# An antibody Fv on a Nif11-like leader peptide, side chain by side chain

## The target surface and the starting interface

The target was a Nif11-like leader peptide family protein from Polyangium, possibly one domain of a longer chain. Leader peptides of this kind typically guide the enzymes that modify a natural product precursor.

Target sequence: MSKKSVEELIGRALTDVEFRKKLLAAPEATLTAEGYEAGPEVIEAIKSANPDEVNAMAQGLESQMAQRKAAS

The binder was an antibody Fv, a paired heavy and light variable domain, numbered sequentially along each chain.

Starting design: VH: QVQLVQSGAEVKKPGSSVKVSCKASGGSSSLGIVSWVRQAPGQGLEWMGGINTVLDRTNYAQKFQGRVTITADESTSTAYMELSSLRSEDTAVYYCARNNNIFAPEAGLAKVWGQGTLVTVSS VL: AIRMTQSPSSVSASVGDRVTITCRASQGIVKLLAWYQQKPGRAPKLLISTASRLQSGVPSRFSGGGSGRGFTLTISSLQLEDFATYYCQQLLESPFTFGQGTKVEIK

A model of the two together, with the target as the first chain:
Amino acid sequence: MSKKSVEELIGRALTDVEFRKKLLAAPEATLTAEGYEAGPEVIEAIKSANPDEVNAMAQGLESQMAQRKAAS
Amino acid sequence: QVQLVQSGAEVKKPGSSVKVSCKASGGSSSLGIVSWVRQAPGQGLEWMGGINTVLDRTNYAQKFQGRVTITADESTSTAYMELSSLRSEDTAVYYCARNNNIFAPEAGLAKVWGQGTLVTVSS
Amino acid sequence: AIRMTQSPSSVSASVGDRVTITCRASQGIVKLLAWYQQKPGRAPKLLISTASRLQSGVPSRFSGGGSGRGFTLTISSLQLEDFATYYCQQLLESPFTFGQGTKVEIK
Repeated sequence: MSKKSVEELIGRALTDVEFRKKLLAAPEATLTAEGYEAGPEVIEAIKSANPDEVNAMAQGLESQMAQRKAAS
Repeated sequence: QVQLVQSGAEVKKPGSSVKVSCKASGGSSSLGIVSWVRQAPGQGLEWMGGINTVLDRTNYAQKFQGRVTITADESTSTAYMELSSLRSEDTAVYYCARNNNIFAPEAGLAKVWGQGTLVTVSS
Repeated sequence: AIRMTQSPSSVSASVGDRVTITCRASQGIVKLLAWYQQKPGRAPKLLISTASRLQSGVPSRFSGGGSGRGFTLTISSLQLEDFATYYCQQLLESPFTFGQGTKVEIK
């Protein structure tokens, strides 16, 4: 899986709540259904991720984006 | 039960460089995200930088930008931190730490810590 | 960079005492805060992630709370093995800065 494709997967997981829920609950099935070809190290990293930590990161990103929009 | 084992203590002269290694073993040998944190004698913890080994992306604290290089070799499950142009105030214990959360590419959450490497810079 | 300020810098307490350590961020960090314990001569140990999530193997006398800019670590009944220095760390944005530490000394 290319470096750019992994970045896109991570970005989607942090911004799309429903995709994130599916991905963390069933990584391999979700990647297949969504057309991602992820190598074993990426799949293992997803399986090892703590959902609460991922959700907190997503909330942090939302907060940063809201701050930037308000400042503009 | 992942363990991080660091290279041994080093004594360096001002102006030289040091390269500290950090090998992951046990459990999953994937490095994930590796952070480097230092602690001068009697002082607190200072985040230096990190590498996301899945994305091959590094991030450095501005204080160390230009002097620090963080790399990884996934084939040996080893991360490295090189600090150049050493000064006496660089005397510290240098820790590596690991987090496998790829969803926070530069996240410094340190779930597993190495034993630390004392680097002494003296004339 | 986000500045993290801990208080107090040190505390002397007896076994069984309730100890509360605070950590304030220079800007809102949601719940992206961790607490670490470090005993002399040892590497730090992660106690709490995401402000309140207790790590596996950490005694239940440890708890964390807060969000935004203000956070606490509480030891409900101090034990001899809790003599250590405690650090908070923000995890919102690089550089992932630590607080200056709080030394807990047993009387």

The covered surface was mostly helical and had two characters. One was greasy: target Ile10, Ala13, Leu23, Leu24, Ile46, Ala49 and Val54 surrounded heavy Phe103, from CDR-H3. The other was acidic, with target Glu7, Glu41, Glu44, Asp52 and Glu53 spread around it. The heavy chain covered the greasy part and the Glu7 side, while the light chain lay over target Ala56, Met57, Gly60 and Gln64. Heavy Arg57 paired with target Glu7, and heavy Lys111 and light Arg53 both paired with target Glu53.

Structures and outcomes alike were computed, so every statement about binding here is a model's prediction, not a measurement.

## CDR-H3 and CDR-L3 over Glu53 and Met57

The first mutant carried heavy K111Y, at the end of CDR-H3. It ranked level with the working design, which stayed unchanged. Lys111 had formed a salt bridge with target Glu53; Tyr111 replaced it with a hydrogen bond to the same residue. Light Arg53 also gained a hydrogen bond to target Asn50. Trading a charged partner for a polar one may have been roughly even here, since both suit an acidic residue.

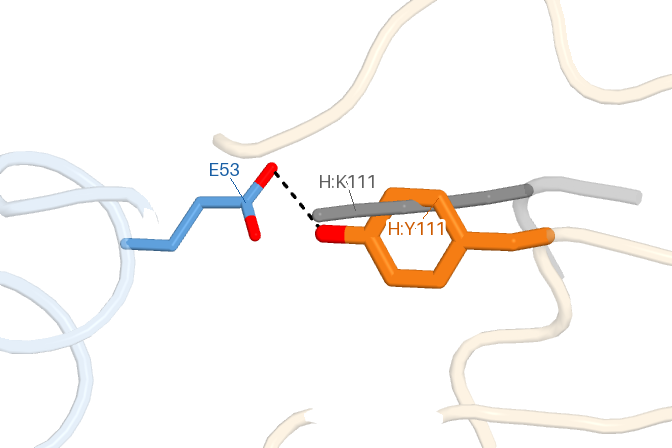
Close-up of heavy K111Y with target Glu53; the old side chain is gray, the new one orange and the target residue blue. These views use one predicted model apiece and draw its polar contacts as dashes; the text counts only contacts that most of the models share.

Next came light L91I, in CDR-L3. Predicted binding was about the same, and the edit was not kept. Both Leu91 and Ile91 only grazed target Met57, and the hydrogen bond from light Arg53 to target Asn50 appeared again. The two side chains are similar in size and greasiness, which probably explains why so little changed.

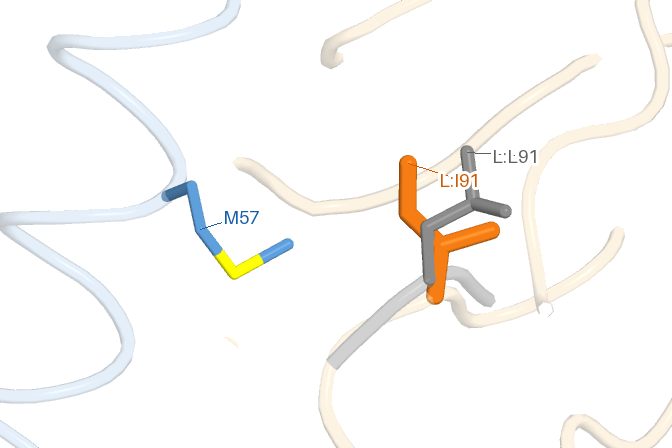
Close-up of light L91I with target Met57.

## CDR-H1, CDR-L1 and CDR-H3

Heavy G32Y put a side chain on CDR-H1 where there had been none. This mutant ranked higher, and Tyr32 became part of the working design. Gly32 had made no steady contact with the target. Tyr32 hydrogen-bonded to the backbone of target Glu41 and to target Glu44, and lay against target Glu41 and Ala45. Light Arg53 gained its bond to target Asn50, while heavy Leu55 lost its contact with target Val6. The likely benefit was an aromatic, polar side chain filling a spot the binder had left unused.

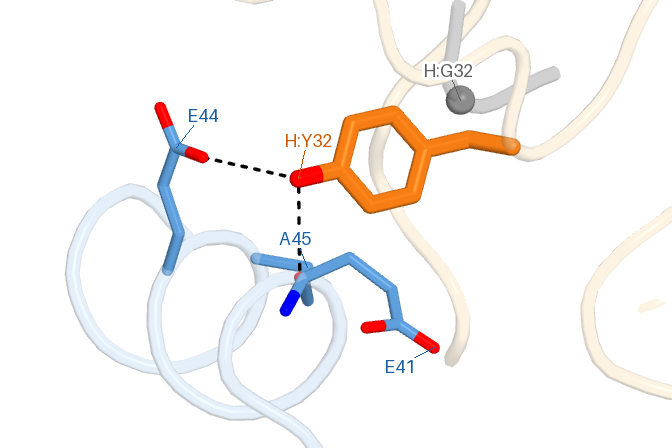
Close-up of heavy G32Y with target Glu41, Glu44 and Ala45.

In CDR-L1, the edit was light L32S. The mutant scored below the working design and was set aside. Leu32 had packed against target Ala56 and Met57; Ser32 kept only a marginal contact with Ala56. Nearby, light Leu92 lost its packing on target Gln64, though heavy Asp56 picked up a contact with target Lys3. A small polar side chain was probably a poor substitute for a greasy one beside alanine and methionine.

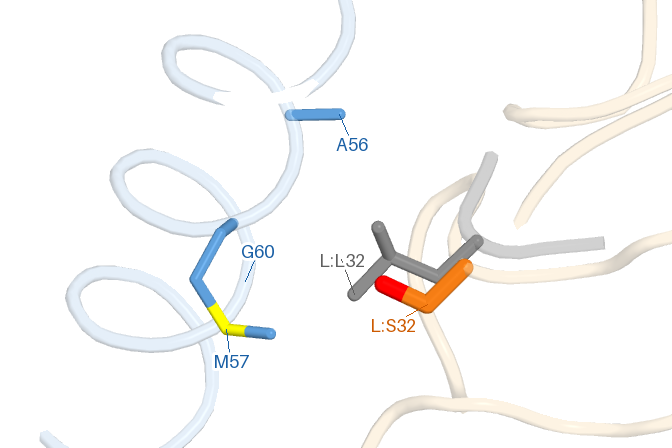
Close-up of light L32S with target Ala56, Met57 and Gly60.

Heavy K111Y was then tried again, now alongside Tyr32. This time predicted binding was stronger, and Tyr111 was carried forward. The local exchange was the same as before: a salt bridge with target Glu53 gave way to a hydrogen bond. What differed was that heavy Ile102, also in CDR-H3, now gained packing on target Ile10. The edit's value seemed to depend on its surroundings, but the contacts do not show how Tyr32 would have caused that.

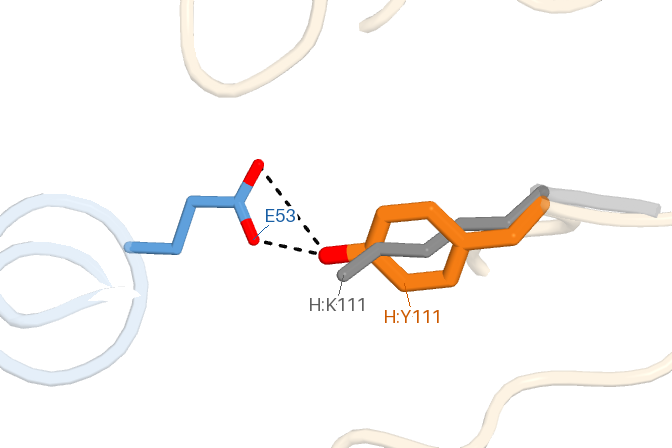
Close-up of heavy K111Y with target Glu53, in the design carrying Tyr32.

## CDR-H2 along the first helix

Heavy R57Y changed the CDR-H2 residue facing target Glu7. The mutant ranked far lower, so Arg57 stayed. Arg57 had held a salt bridge with Glu7, whereas Tyr57 made no steady contact with the target at all. Heavy Ser30 gained a hydrogen bond to target Glu41, but heavy Ser28 lost one to target Glu44. The simplest inference is that the lost charge pairing mattered, and that tyrosine found nothing to replace it.

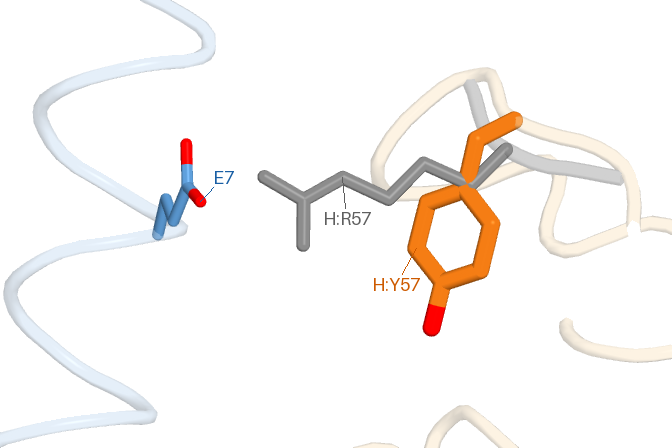
Close-up of heavy R57Y with target Glu7.

Two positions earlier in the same loop, heavy L55F was tested. It scored far below the working design, and Leu55 was retained. Leu55 had packed on target Glu7 and Ile10; Phe55 touched both and reached target Val6 as well. The only listed loss was the hydrogen bond between heavy Ser28 and target Glu44. These contacts do not account for so large a drop, though the extra bulk of phenylalanine may have fitted poorly.

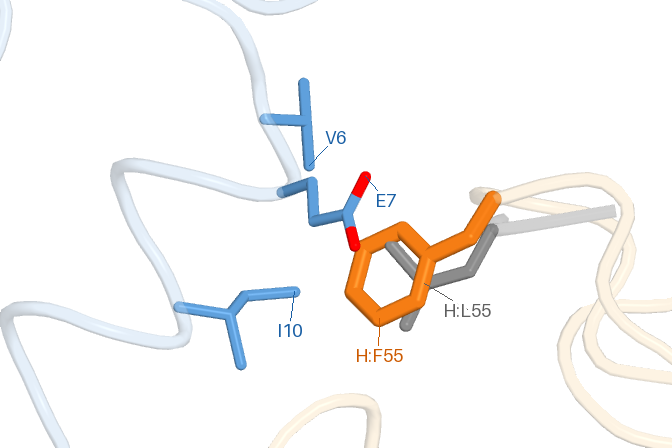
Close-up of heavy L55F with target Val6, Glu7 and Ile10.

## CDR-L2, CDR-H1 and the CDR-H3 shoulder

On the light chain, T50D altered a CDR-L2 residue next to target Glu53. Predicted binding was far weaker, and the edit was dropped. Thr50 had packed on target Glu53 and Ala56, while Asp50 kept only Ala56. The hydrogen bond from light Arg53 to target Asn50 disappeared, as did the packing of heavy Ile102 on target Ile10; heavy Tyr32 regained a bond to target Glu44. Placing a negative charge beside a glutamate probably caused repulsion.

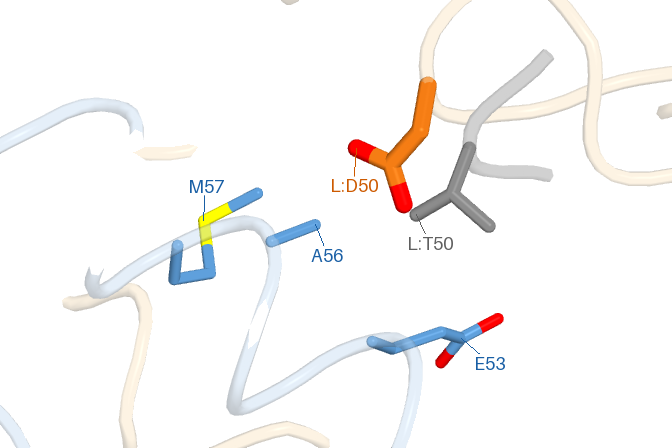
Close-up of light T50D with target Glu53, Ala56 and Met57.

Heavy Y32R revisited the CDR-H1 position. The mutant ranked far lower, leaving Tyr32 in place. Tyr32 had bonded to the backbone of target Glu41 and packed on Glu41 and Ala45. Arg32 still packed on Ala45 and formed a hydrogen bond to target Ser48, but no salt bridge with either nearby glutamate was seen. Hydrogen bonds from heavy Ser28 to target Glu44 and from heavy Asn100 to target Ser48 were lost, along with light Arg53's salt bridge to target Asp52. Positive charge alone, it seems, did not make up for the aromatic ring and its polar group.

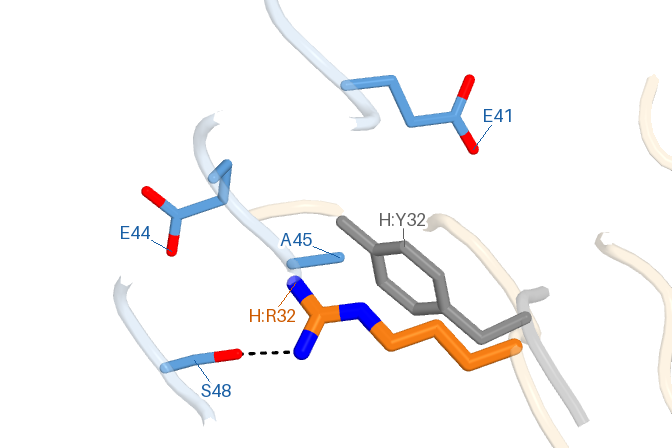
Close-up of heavy Y32R with target Glu41, Glu44, Ala45 and Ser48.

Heavy N100E, in CDR-H3, came next. It scored far below the working design and was not adopted. Asn100 had hydrogen-bonded to target Ser48, but Glu100 only skimmed Ser48 and Ala45. Heavy Glu74 now sat close to the like-charged target Glu41, heavy Ile102 lost target Ile10, and light Arg53 lost its salt bridge with target Asp52. Adding an acid to a binder surface facing several glutamates was a plausible cause.

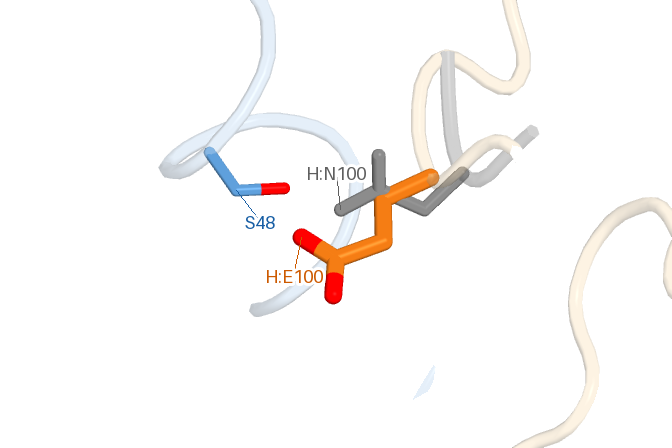
Close-up of heavy N100E with target Ser48.

Heavy Y32L returned to CDR-H1 with a greasy side chain of another shape. The mutant ranked lower, though not by the wide margin of Y32R, and Tyr32 again stayed. Leu32 lost the hydrogen bond to the backbone of target Glu41 and was left with marginal contacts to Glu41 and Ala45. Light Val30 gained packing on target Gln59, while heavy Ser28 lost its bond to target Glu44 and heavy Ile102 its contact with target Ile10. Leucine is greasy but cannot hydrogen-bond through its side chain, which fits the weaker prediction.

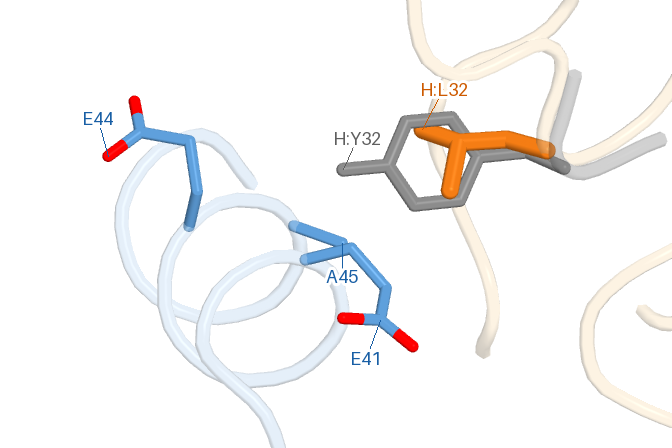
Close-up of heavy Y32L with target Glu41, Glu44 and Ala45.

## Phe103 and the greasy pocket

Heavy F103W enlarged the CDR-H3 side chain at the centre of the greasy surface. Predicted binding was far weaker, and Phe103 was kept. Both Phe103 and Trp103 packed on target Ile10, Ala13, Leu23, Ile46, Ala49 and Val54; only the distant bond between heavy Ser28 and target Glu44 was lost. The contact pattern therefore does not explain the result. Tryptophan's greater size may have strained the fit.

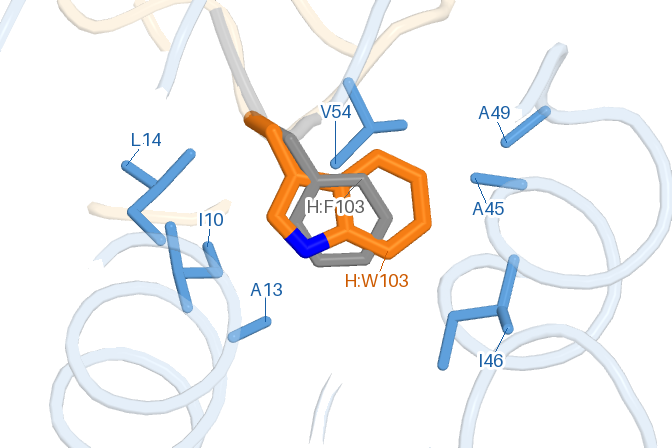
Close-up of heavy F103W with target Ile10, Ala13, Leu14, Ala45, Ile46, Ala49 and Val54.

Heavy F103G went the other way, removing the side chain altogether. This mutant also ranked far lower and was rejected. Without the phenylalanine, the model did not settle on a reliable way for the two proteins to sit together, so no new contacts can be described. Glycine offers no greasy surface to bury, and that loss probably cost the complex much of its definition.

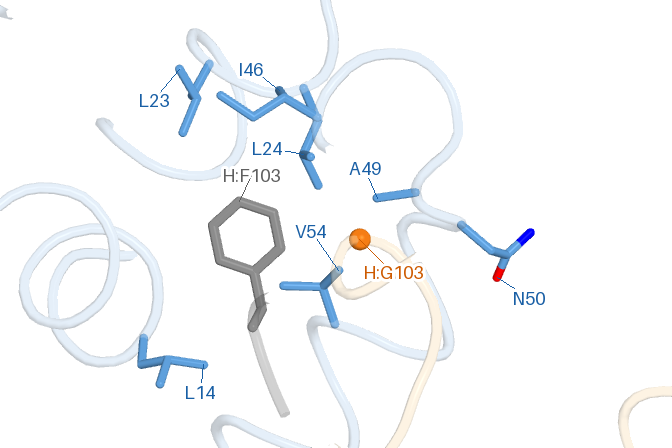
Close-up of heavy F103G, the variant laid onto the earlier design's pose, with target Leu14, Leu23, Leu24, Ile46, Ala49, Asn50 and Val54.

## CDR-L2 and its framework neighbour

Light R53S removed a positive charge from CDR-L2. The mutant scored above the working design, and Ser53 was carried forward. Arg53 had looked well placed, with a hydrogen bond to target Asn50, packing on Asn50 and Glu53, and a salt bridge with target Asp52. Ser53 only brushed those three residues. In exchange, light Ser49 packed on target Glu53 and light Gln55 hydrogen-bonded to it. The smaller side chain may have given these neighbours room, although the contacts alone would not have made this gain obvious.

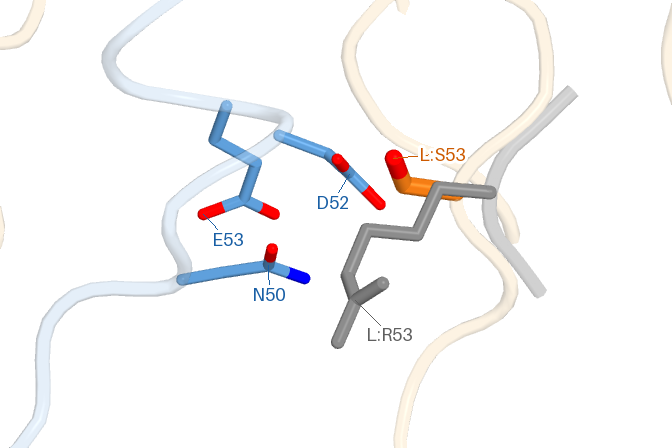
Close-up of light R53S with target Asn50, Asp52 and Glu53.

Light S49D then changed the framework residue beside CDR-L2. Predicted binding was far weaker, so Ser49 remained. Ser49 had both hydrogen-bonded to and packed on target Glu53. Asp49 still packed there, but as one negative charge close to another. Heavy Tyr111 lost its packing on Glu53, and light Gln55 lost its hydrogen bond to it. Repulsion between the two acids is the likely reason.

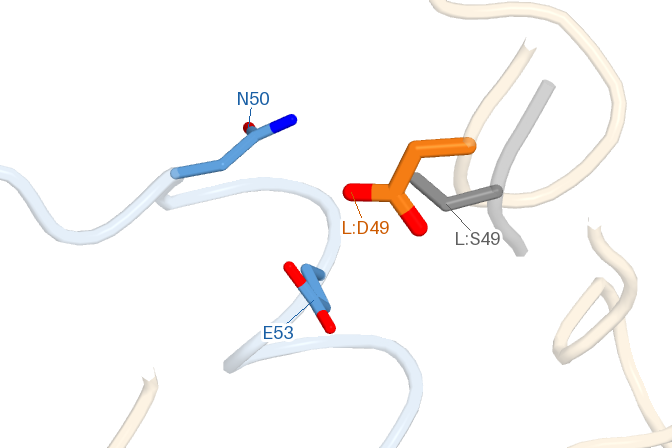
Close-up of light S49D with target Asn50 and Glu53.

Light T50W tested the neighbouring position with a large aromatic side chain. It ranked far lower, and Thr50 stayed. Trp50 kept the packing on target Glu53 and Ala56 and even added a hydrogen bond to Glu53. Yet light Ser49 lost its packing on that glutamate, and light Gln55 lost its bond. Charge cannot explain this result as it might for T50D; crowding by a much larger side chain is a reasonable guess.

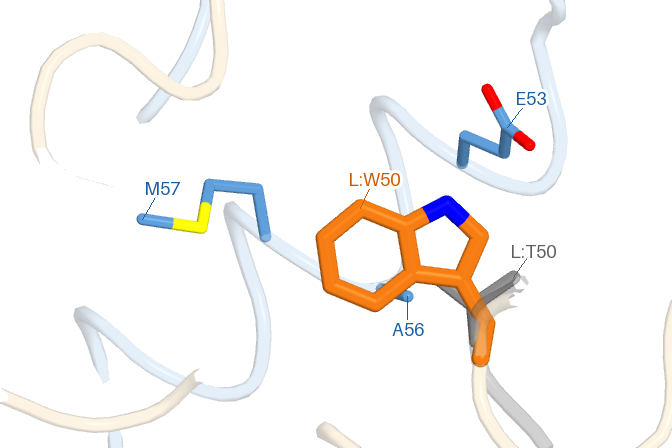
Close-up of light T50W with target Glu53, Ala56 and Met57.

## CDR-H3 once more: the pocket and its shoulder

Heavy F103I put a smaller, branched greasy side chain into the pocket. The mutant scored far below the working design and was not kept. Ile103 packed only on target Ile46 and Val54, losing the contacts Phe103 had made with target Ile10, Ala13, Leu23 and Ala49. Heavy Ile102 shifted from target Ile10 to Val42, and light Glu93 gained a hydrogen bond to target Gln64. Isoleucine is greasy too, but probably too small to fill the same space.

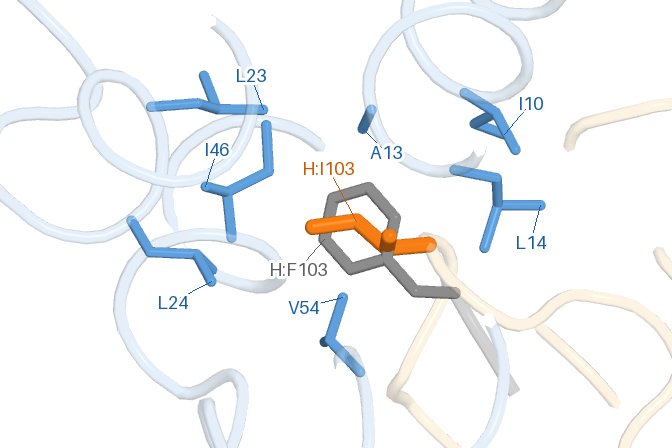
Close-up of heavy F103I with target Ile10, Ala13, Leu14, Leu23, Leu24, Ile46 and Val54.

Heavy N100K placed a positive charge on the shoulder of CDR-H3. Predicted binding was weaker, and Asn100 was retained. In the working design of that stage, Asn100 only lightly touched target Ala45 and Ser48, and Lys100 did the same. Light Val30 gained packing on target Gln59, while light Gln55 lost its hydrogen bond to target Glu53. The local contacts barely changed, so they do not explain the drop.

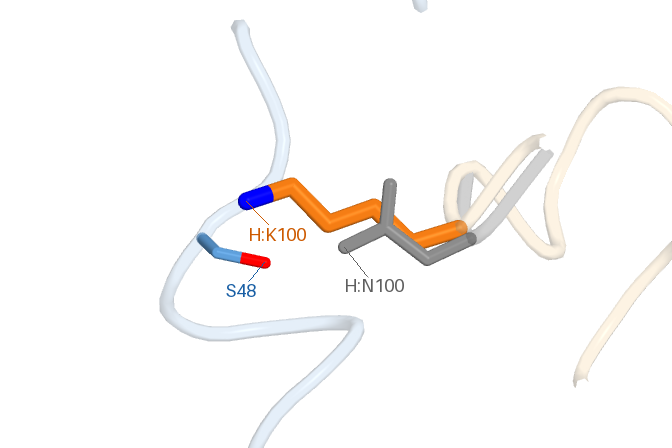
Close-up of heavy N100K with target Ser48.

## The resulting interface and what this target wants

The best design overall carried heavy G32Y + heavy K111Y + light R53S, and it ranked far above the starting design.

Final design: VH: QVQLVQSGAEVKKPGSSVKVSCKASGGSSSLYIVSWVRQAPGQGLEWMGGINTVLDRTNYAQKFQGRVTITADESTSTAYMELSSLRSEDTAVYYCARNNNIFAPEAGLAYVWGQGTLVTVSS VL: AIRMTQSPSSVSASVGDRVTITCRASQGIVKLLAWYQQKPGRAPKLLISTASSLQSGVPSRFSGGGSGRGFTLTISSLQLEDFATYYCQQLLESPFTFGQGTKVEIK

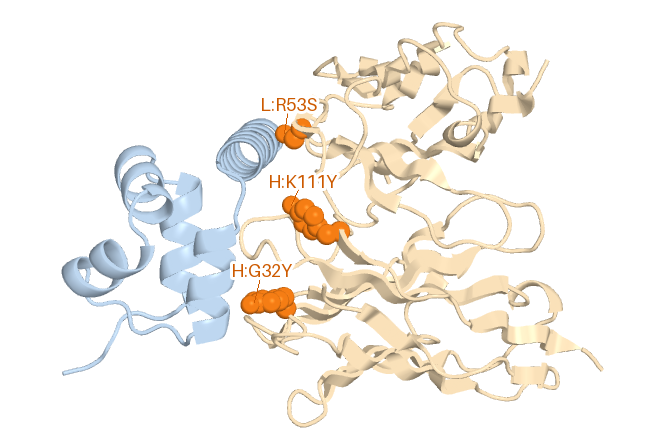
The whole final complex, with the target pale blue, the binder pale orange and the side chains that differ from the start shown as orange spheres.

The predictions favor a binder built around heavy Phe103. The greasy pocket wanted a phenylalanine: tryptophan, isoleucine and glycine all ranked far lower. Around it, heavy Leu55 and light Leu32 are best left as leucines, beside target Ile10 and Met57 respectively, though each was tested with only one replacement.

At the acidic rim, the predictions favor a particular partner for each glutamate. Heavy Arg57 suits target Glu7, and tyrosine did not replace it. Heavy position 32 favors tyrosine, which combines an aromatic ring with hydrogen bonding near target Glu41; glycine, leucine and arginine all ranked lower. Heavy Tyr111 served target Glu53 well, but its advantage appeared only once Tyr32 was present.

Near target Glu53, the light chain seems to want small, uncharged side chains: Ser49, Thr50 and, more tentatively, Ser53. New acids there are best avoided, as is a bulky residue at position 50. Positive charge is no universal remedy for this acidic surface, since removing light Arg53 helped and adding arginine at heavy 32 or lysine at heavy 100 did not. Heavy Asn100 is best kept, although the contacts only partly show why.